Researcher: A phenylalanine lines a hydrophobic pocket on the target, the transcriptional repressor NrdR from Corynebacterium glutamicum, and a 63-residue minibinder sets a tryptophan against it.

The target sequence: MYCPFCQHDHSKVIDSRVIDAGSAIRRRRECSKCEGRFTTIEKAVLLVVKRNGVTEPFSREKVVTGVRRACQGRDVSDDALKRLAQQVEETVRSNGSSQVRANDIGLAILDPLRELDEVAYLRFASVYKSFDSADDFEKEIRLMRRRGRD

The starting binder: DLDLDFLIIAPEDWFKRYVVYFDPDNLDNIRVYFVDLDNGSDEEKFVATFSSIDEFIEWLKEQ

In silico complex, binder last:
């Protein structure tokens, strides 16, 4: 691994610690040439495959941002959203693959979101529904009205 | 604001989606915004208003 200070390609690990509830390793390194010290984080690769075939690293913040809108006007804290995003990551990693489809992330949001707030769940769950007629849309609105009153 | 409701509809992936606002008691003003979470933001960009559900559904089918 190249030193960020002098680009020498050898360093030694002088400390390692498990972080992020066991999901990452933080390492302190010392360059063999310039003796500069720097920190690296080692994490299992998890890539999101989008419908158009493009890949990107999994992001808890993107999950939080995407769910935050569904919770607008609801009594849901940012800490609850962060815990939800952690649960989603744990679910998608449990399959043992280094890749997950973006669709599977959205599906993994559903159960924890429903437990958190049923109105927010109904707003988000519409992502996985087909609206082929005015009747489909009206049925969803009626469902939301019944749940929002409770 | 407090009287309006909305749904999230995504023709592709959940992070590129429409936020569709409506008055549940009067569906003659359906307002649609677009959100692209790949931009690192949940900023809503206005797309269109529809005066009936049928017009909205016809538009939606082309997305």
């Amino acid at each position: 691994m190249y030193c960020p200070f002098c680009q020498h390609d050898h360093s030694k690990v002088i400390d390692s610690r498990v972080i992020d509830a066991g999901s990452a390793i933080r390492r302190r390194r010392e360059c063999s040439k310039c003796e500069g010290r720097f920190t690296t984080i080692e994490k299992a690769v998890l890539l999101v495959v989008k419908r158009n075939g493009v890949t990107e690293p999994f992001s808890r913040e993107k999950v939080v941002t995407g769910v935050r809108r569904a919770c607008q006007g609801r009594d849901v804290s940012d800490d609850a959203l962060k815990r939800l995003a952690q649960q989603v990551e744990e679910t998608v990693r449990s399959n043992g693959s280094s890749q997950v489809r973006a669709n599977d992330i959205g599906l993994a949001i559903l159960d924890p979101l429903r437990e958190l707030d049923e109105v927010a769940y109904l707003r988000f769950a519409s992502v996985y529904k087909s609206f082929d007629s005015a009747d489909d849309f009206e049925k969803e609105i009626r469902l939301m009205r019944r749940r929002g009153r409770d | 604001d407090l009287d309006l409701d909305f749904l999230i509809i995504a023709p592709e992936d959940w992070f590129k989606r429409y936020v569709v606002y409506f008055d549940p008691d009067n569906l003659d003003n359906i307002r649609v915004y677009f959100v692209d979470l790949d931009n690192g933001s949940d900023e809503e960009k206005f797309v269109a208003t529809f005066s009936s559900i049928d017009e909205f559904i016809e538009w939606l089918k082309e997305q």

How do they meet?

Modeller: Every structure and outcome here is computed, not measured. Binder W14 sits among target F124, V63, I105 and I109. The binder's first strand makes backbone hydrogen bonds with target R123 and V127, its acidic loop residues meet target K50, K62 and R69, and its helix covers target F131 and F137.

Researcher: Does the V20R/L27Y variant bind more tightly or more loosely than the start?

Modeller: Far more loosely, by prediction. Binder V20, in the second strand, rests on target F137, and loop residue L27 on target I141. A charge and a bulky ring may suit this nonpolar patch poorly, but the variant has no reliable pose, and neither edit can be singled out.

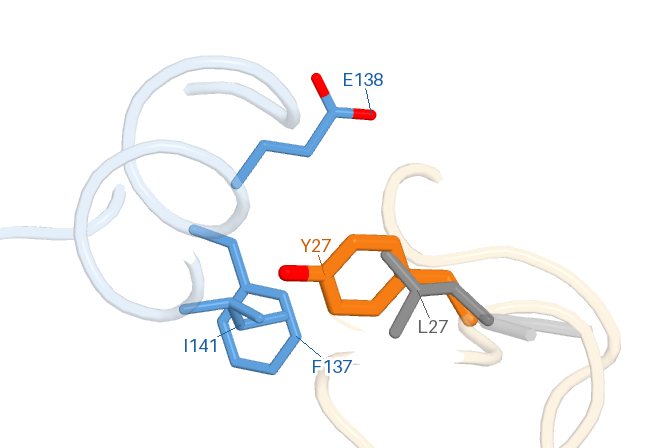
L27Y overlaid on the earlier pose, with the old side chain gray, the new one orange and target F137, E138 and I141 blue. Here and below, any dashes link polar atoms that lie close in one sampled model; the text follows the consensus of the predictions, so the two can differ.

Researcher: Briefly, F15L/I30T and binding?

Modeller: No appreciable predicted effect, so the start remains the running best. Binder F15 lies against target K50, K62 and A102, while leucine only grazes the last two. In the third strand, threonine gives up a faint contact with target F137. Neither original contact seems to contribute much.

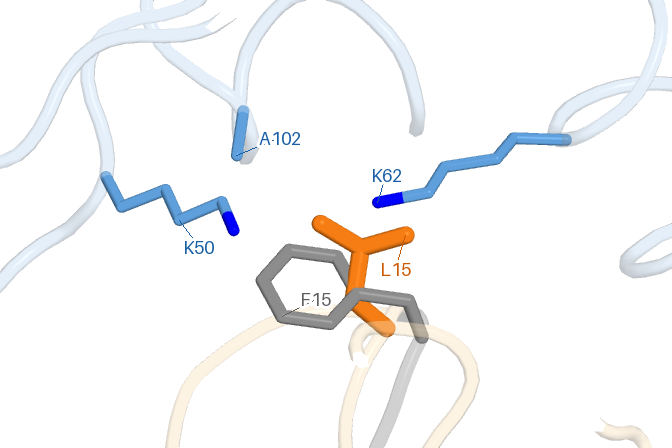
F15L beside target K50, K62 and A102.

Researcher: How does D13V/L37V alter recognition of the target?

Modeller: Predicted recognition worsens greatly. Binder D13 hydrogen-bonds to the backbone of target R51, which valine's side chain cannot do. Binder L37 leans on target K62, whereas the shorter valine just brushes target T65. The pose shifts, and either loop edit could be responsible.

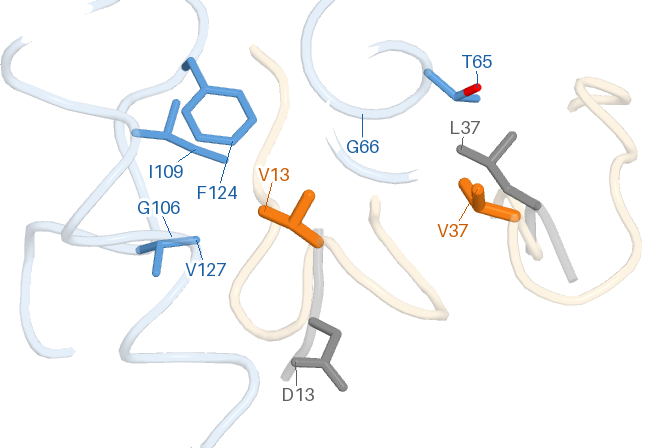
D13V/L37V, with the old binder overlaid on the new pose, near target T65, G66, F124 and V127.

Researcher: What does I8R/I53A do to affinity?

Modeller: It sharply reduces predicted affinity. Binder I8 lies against target A70 and V127 and supplies the first strand's backbone bonds, while helix residue I53 covers target A134, F137 and E138. The variant cannot be placed with confidence. Burying arginine near target R69 and R123 is plausibly costly, though the pair doesn't isolate that.

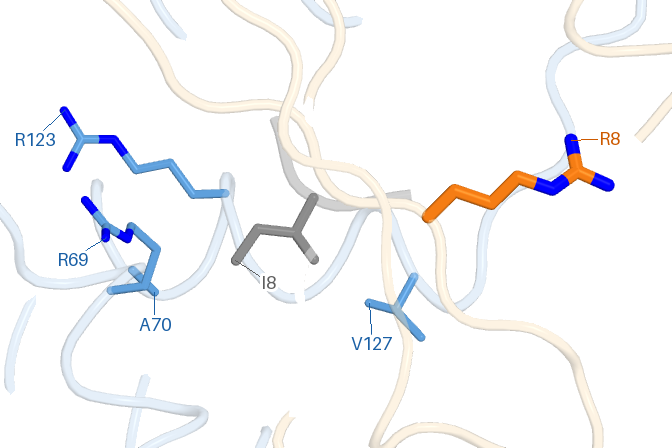
I8R overlaid on the earlier pose, with target R69, A70, R123 and V127.

Researcher: Tell me whether I9Q/D13T affects binding.

Modeller: It seems to: modelled binding weakens greatly, and no dependable pose emerges. Glutamine puts a polar group where the binder's first strand meets target F131, and threonine may not reproduce the aspartate's bond to target R51. Either could matter.

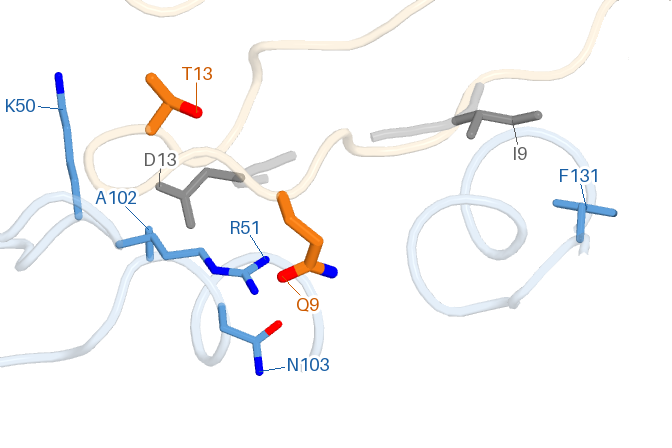
I9Q/D13T overlaid on the earlier pose, with target R51, A102 and F131.

Researcher: How would binding shift with I8M/P24D?

Modeller: It is predicted to strengthen, making this the running best. Binder M8 keeps the backbone bonds, and its side chain reaches target R69, A70, R123 and F124, where isoleucine meets A70 and V127. A longer, unbranched chain probably fits this space better. Binder D24 replaces proline's packing on target R145 with a backbone hydrogen bond, and binder L4 gains contacts too, so the credit may be shared.

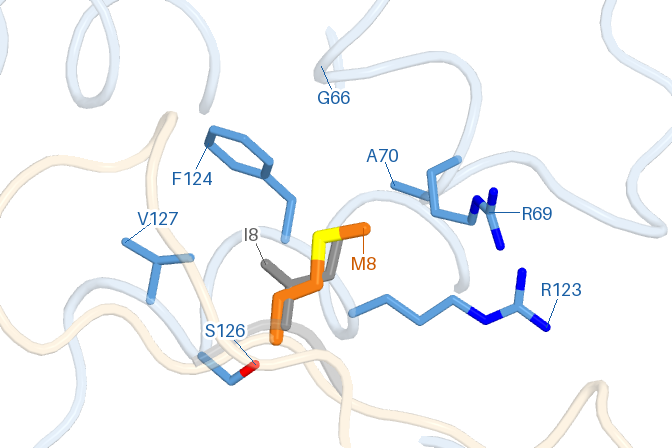
I8M among target R69, A70, R123, F124 and V127.

Researcher: Is D13Y/K61N tighter or looser than that running best?

Modeller: Looser, in the prediction. Tyrosine rests on target R51 but loses the aspartate's hydrogen bond. In the binder's helix, K61 bonds to the backbone of target D132, which the shorter asparagine hardly reaches. Losing either bond could explain the decline.

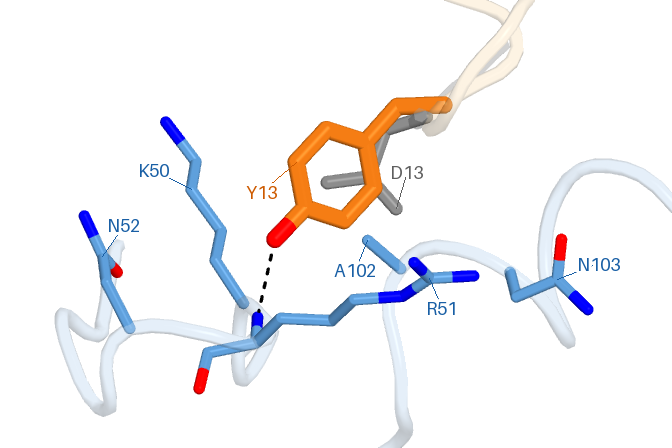
D13Y beside target K50, R51, N52 and A102.

Researcher: And S41T, in brief?

Modeller: No real effect on computed binding, so it is not kept. Binder loop residue S41 has no lasting target contact, and threonine, with its extra methyl, only skims target T65.

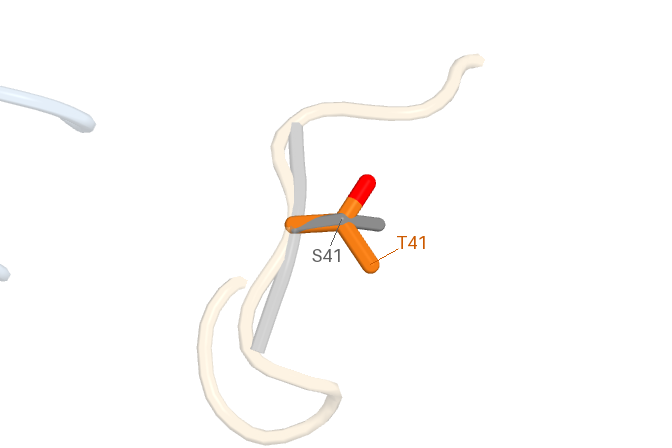
S41T, with no target residue close enough to draw.

Researcher: How does F15E alter recognition?

Modeller: Predicted recognition improves, and the edit joins the running best. Glutamate still lies along target K50 and K62 and now forms salt bridges with both, despite target E56 nearby. At the binder's N-terminus, D1 and L2 gain contacts with target R145, and L2 with target V119, while L4 loses some. The benefit could arise at either site.

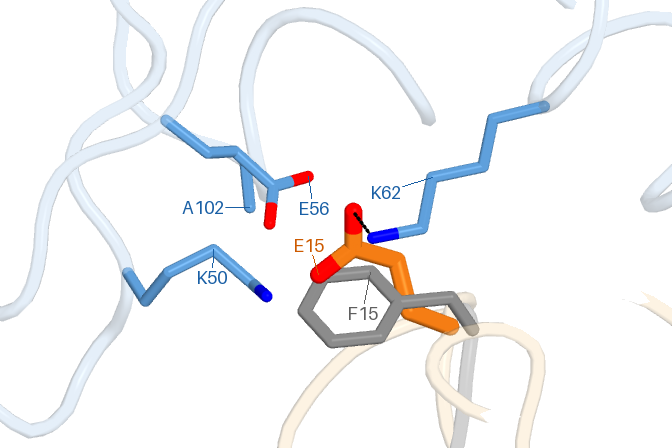
F15E among target K50, E56, K62 and A102.

Researcher: What happens to affinity with L2E/M8I?

Modeller: Computed affinity falls. Binder L2 nestles against target E118, V119 and R145, pairing backbones with R145, while glutamate holds no stable contact. Isoleucine at binder position 8 keeps the strand pairing but no longer reaches target R69 or F124. Both losses may count.

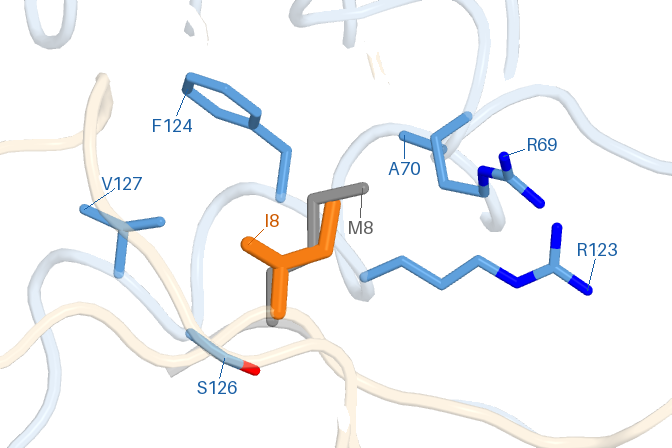
M8I beside target R69, A70, R123, F124 and V127.

Researcher: Does L2E alone affect binding?

Modeller: It appears to: predicted binding weakens even with M8 retained. The leucine's contacts vanish again, and binder D1 and L4 let go of target R145. Leucine probably pins this tail down, whereas glutamate is poorly suited to a spot beside target V119 and the acidic E118.

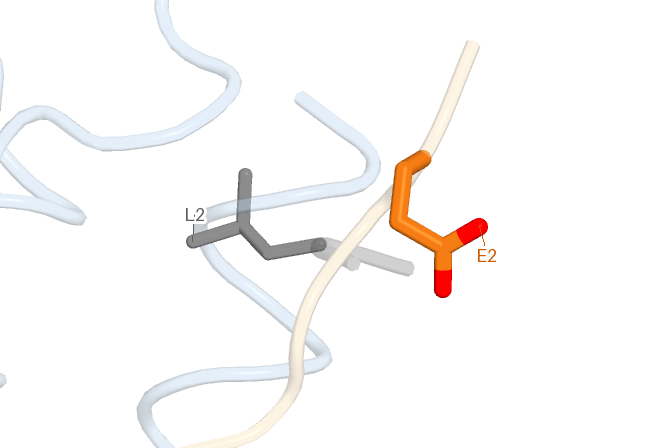
L2E, with the old binder overlaid on the new pose and no target residue close enough to draw.

Researcher: How would binding shift if the binder took on D38L/E44R?

Modeller: It is expected to weaken greatly. Binder D38 forms salt bridges with target K50 and K62, and binder E44 with target R69. Leucine merely rests on K62, and arginine finds no lasting partner. Stripping acids from loops that face a basic surface is the likely cost, though each edit's share is unknown.

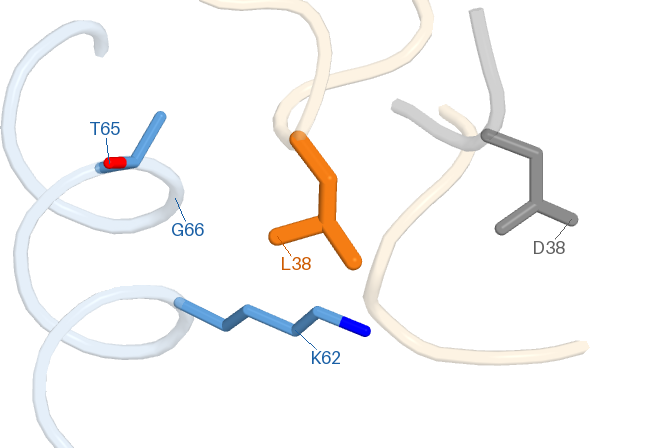
D38L, with the old binder overlaid on the new pose, near target K62, T65 and G66.

Researcher: Does L7K/E44L bind more tightly or more loosely?

Modeller: Much more loosely, as modelled. Binder L7, in the first strand, sits against target S126, I141 and M144, while lysine only grazes target V127 and Y128. Binder L44 still touches target R69 but cannot form the salt bridge. The pose moves and the tail's bonds to target R145 break. Lost nonpolar packing and lost charge pairing could both contribute.

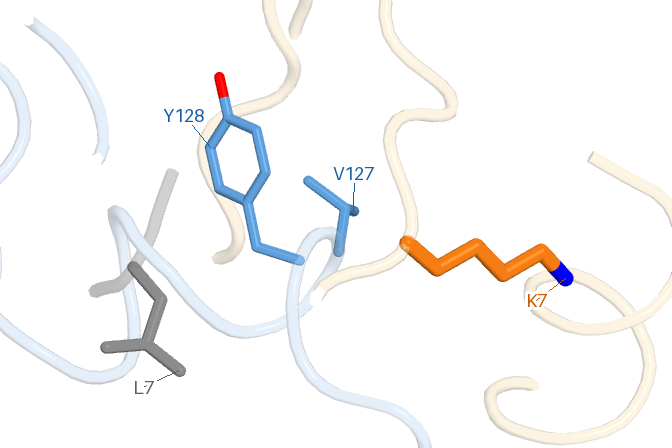
L7K, with the old binder overlaid on the new pose, near target V127 and Y128.

Researcher: Briefly, R17M/F56W and binding?

Modeller: The pair impairs predicted binding. Binder R17, in the second strand, donates a hydrogen bond to the backbone of target G66, which methionine cannot replace. In the helix, tryptophan meets target F137 just as phenylalanine does. The missing bond is a plausible cause, but tail contacts also disappear, and the larger ring may play a part.

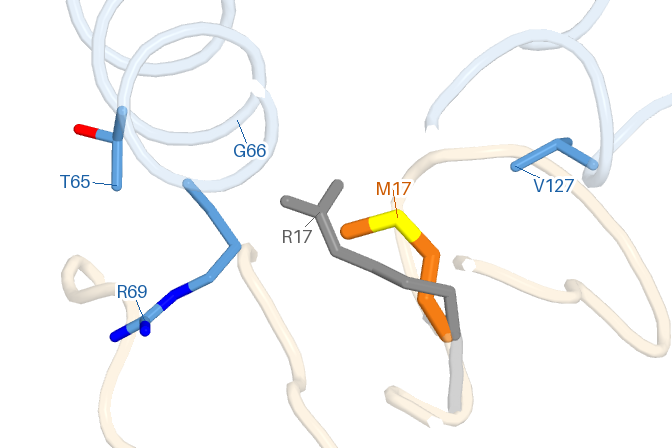
R17M near target T65, G66, R69 and V127.

Researcher: How does F46Y/I53A change recognition?

Modeller: Modelled recognition improves, and both edits enter the running best. Binder position 46, in the fourth strand, has no stable target contact with either ring. Alanine keeps target A134 and gives up F137, which binder L27 now reaches, while binder E12 gains a backbone bond to target R51. These contacts don't clearly explain the gain. Still, I53A is tolerated here, which points toward I8R in the earlier pair.

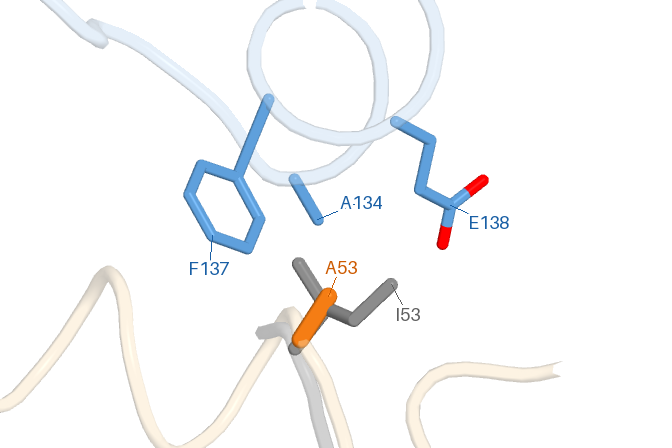
I53A beside target A134, F137 and E138.

Researcher: What does E15I do to affinity?

Modeller: It leaves predicted affinity about the same, so E15 stays. Isoleucine loses the salt bridges to target K50 and K62 but still leans on K62. Those bridges therefore look dispensable here, and charge alone is a doubtful explanation for the gain with F15E.

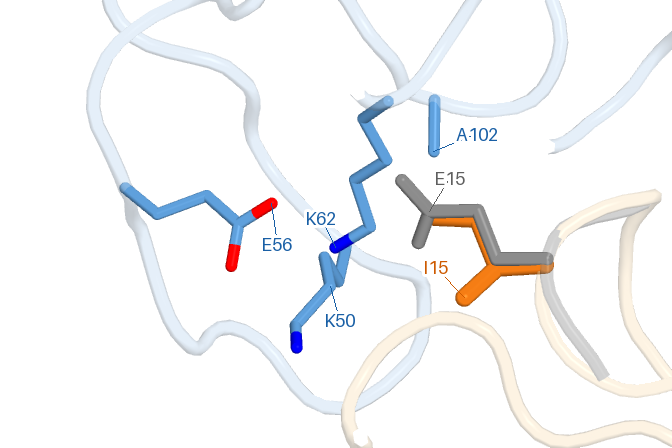
E15I among target K50, E56, K62 and A102.

Researcher: Tell me whether F6L affects binding.

Modeller: It seems to: computed binding weakens. Binder F6, in the first strand, spans target A70, Q72 and R123. Leucine misses A70, and the tail loses contacts with target V119 and R145. The broad ring may help seat this end of the strand.

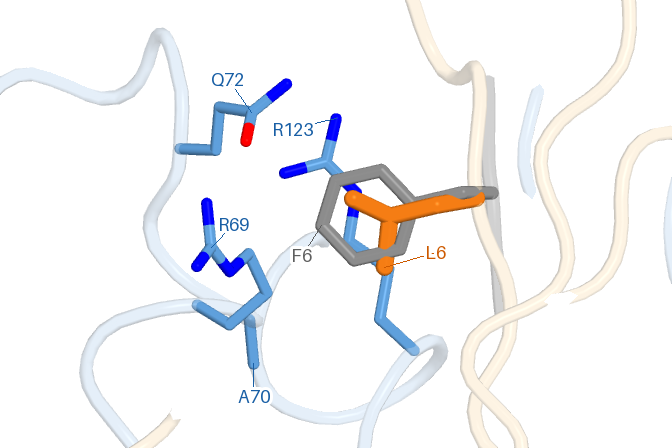
F6L beside target R69, A70, Q72 and R123.

Researcher: How would binding shift with M8I alone?

Modeller: It is predicted to weaken. The backbone pairing survives, but isoleucine trades side-chain contacts with target R69, R123 and F124 for V127, and the binder's tail loosens. This isolates a benefit from methionine, probably owed to its reach and flexibility.

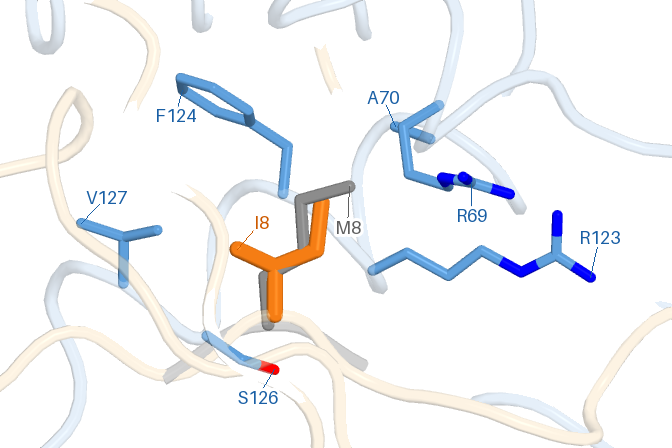
M8I among target R69, A70, R123, F124 and V127.

Researcher: Is L2P/I57V tighter or looser than the running best?

Modeller: Looser, by prediction. Proline, which has no backbone NH, loses leucine's packing and its bond to target R145. In the binder's helix, I57 covers target F131, S133, A134 and F137, while the smaller valine retains only S133. Either loss could account for it.

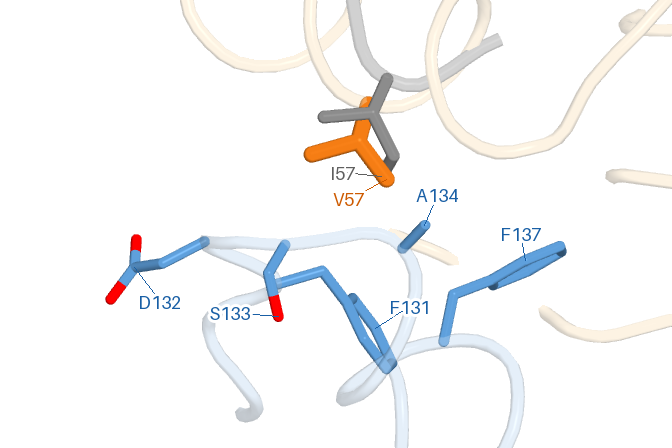
I57V beside target F131, S133, A134 and F137.

Researcher: Which design is best overall?

Modeller: The one carrying I8M/F15E/P24D/F46Y/I53A, which has a confidently modelled interface and is predicted to bind far better than the start.

Its sequence: DLDLDFLMIAPEDWEKRYVVYFDDDNLDNIRVYFVDLDNGSDEEKYVATFSSADEFIEWLKEQ

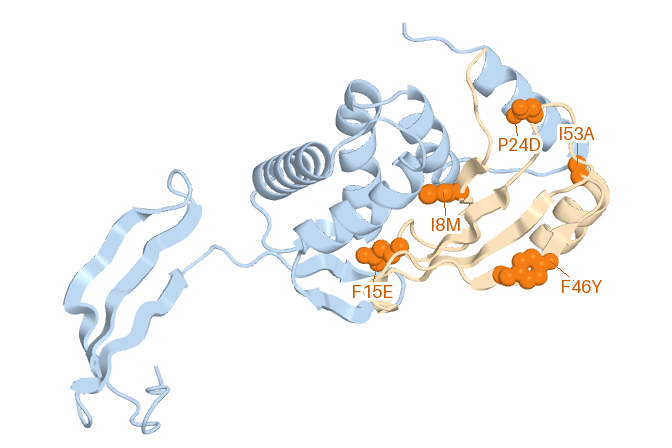
The whole final complex, with the target pale blue, the binder pale orange and side chains that differ from the start as orange spheres.

Researcher: What does this target want from a binder?

Modeller: The predictions favor a nonpolar first strand whose backbone pairs with target R123 and V127. Single edits support phenylalanine over leucine at binder position 6, methionine over isoleucine at 8, and leucine over glutamate at 2, where the tail meets target V119 and R145. Binder W14 fills the pocket at target F124, although no variant tests it.

Paired edits suggest, less directly, keeping binder D38 and E44 acidic opposite target K50, K62 and R69, retaining D13 and the hydrogen-bond donors R17 and K61, and leaving L7, I9, V20, L27, L37 and I57 hydrophobic. Binder positions 15 and 41 are more forgiving, and 53 can be small. The predictions disfavor putting charged or polar groups into the nonpolar contacts, or removing those two acids from the loops that face the target's basic surface.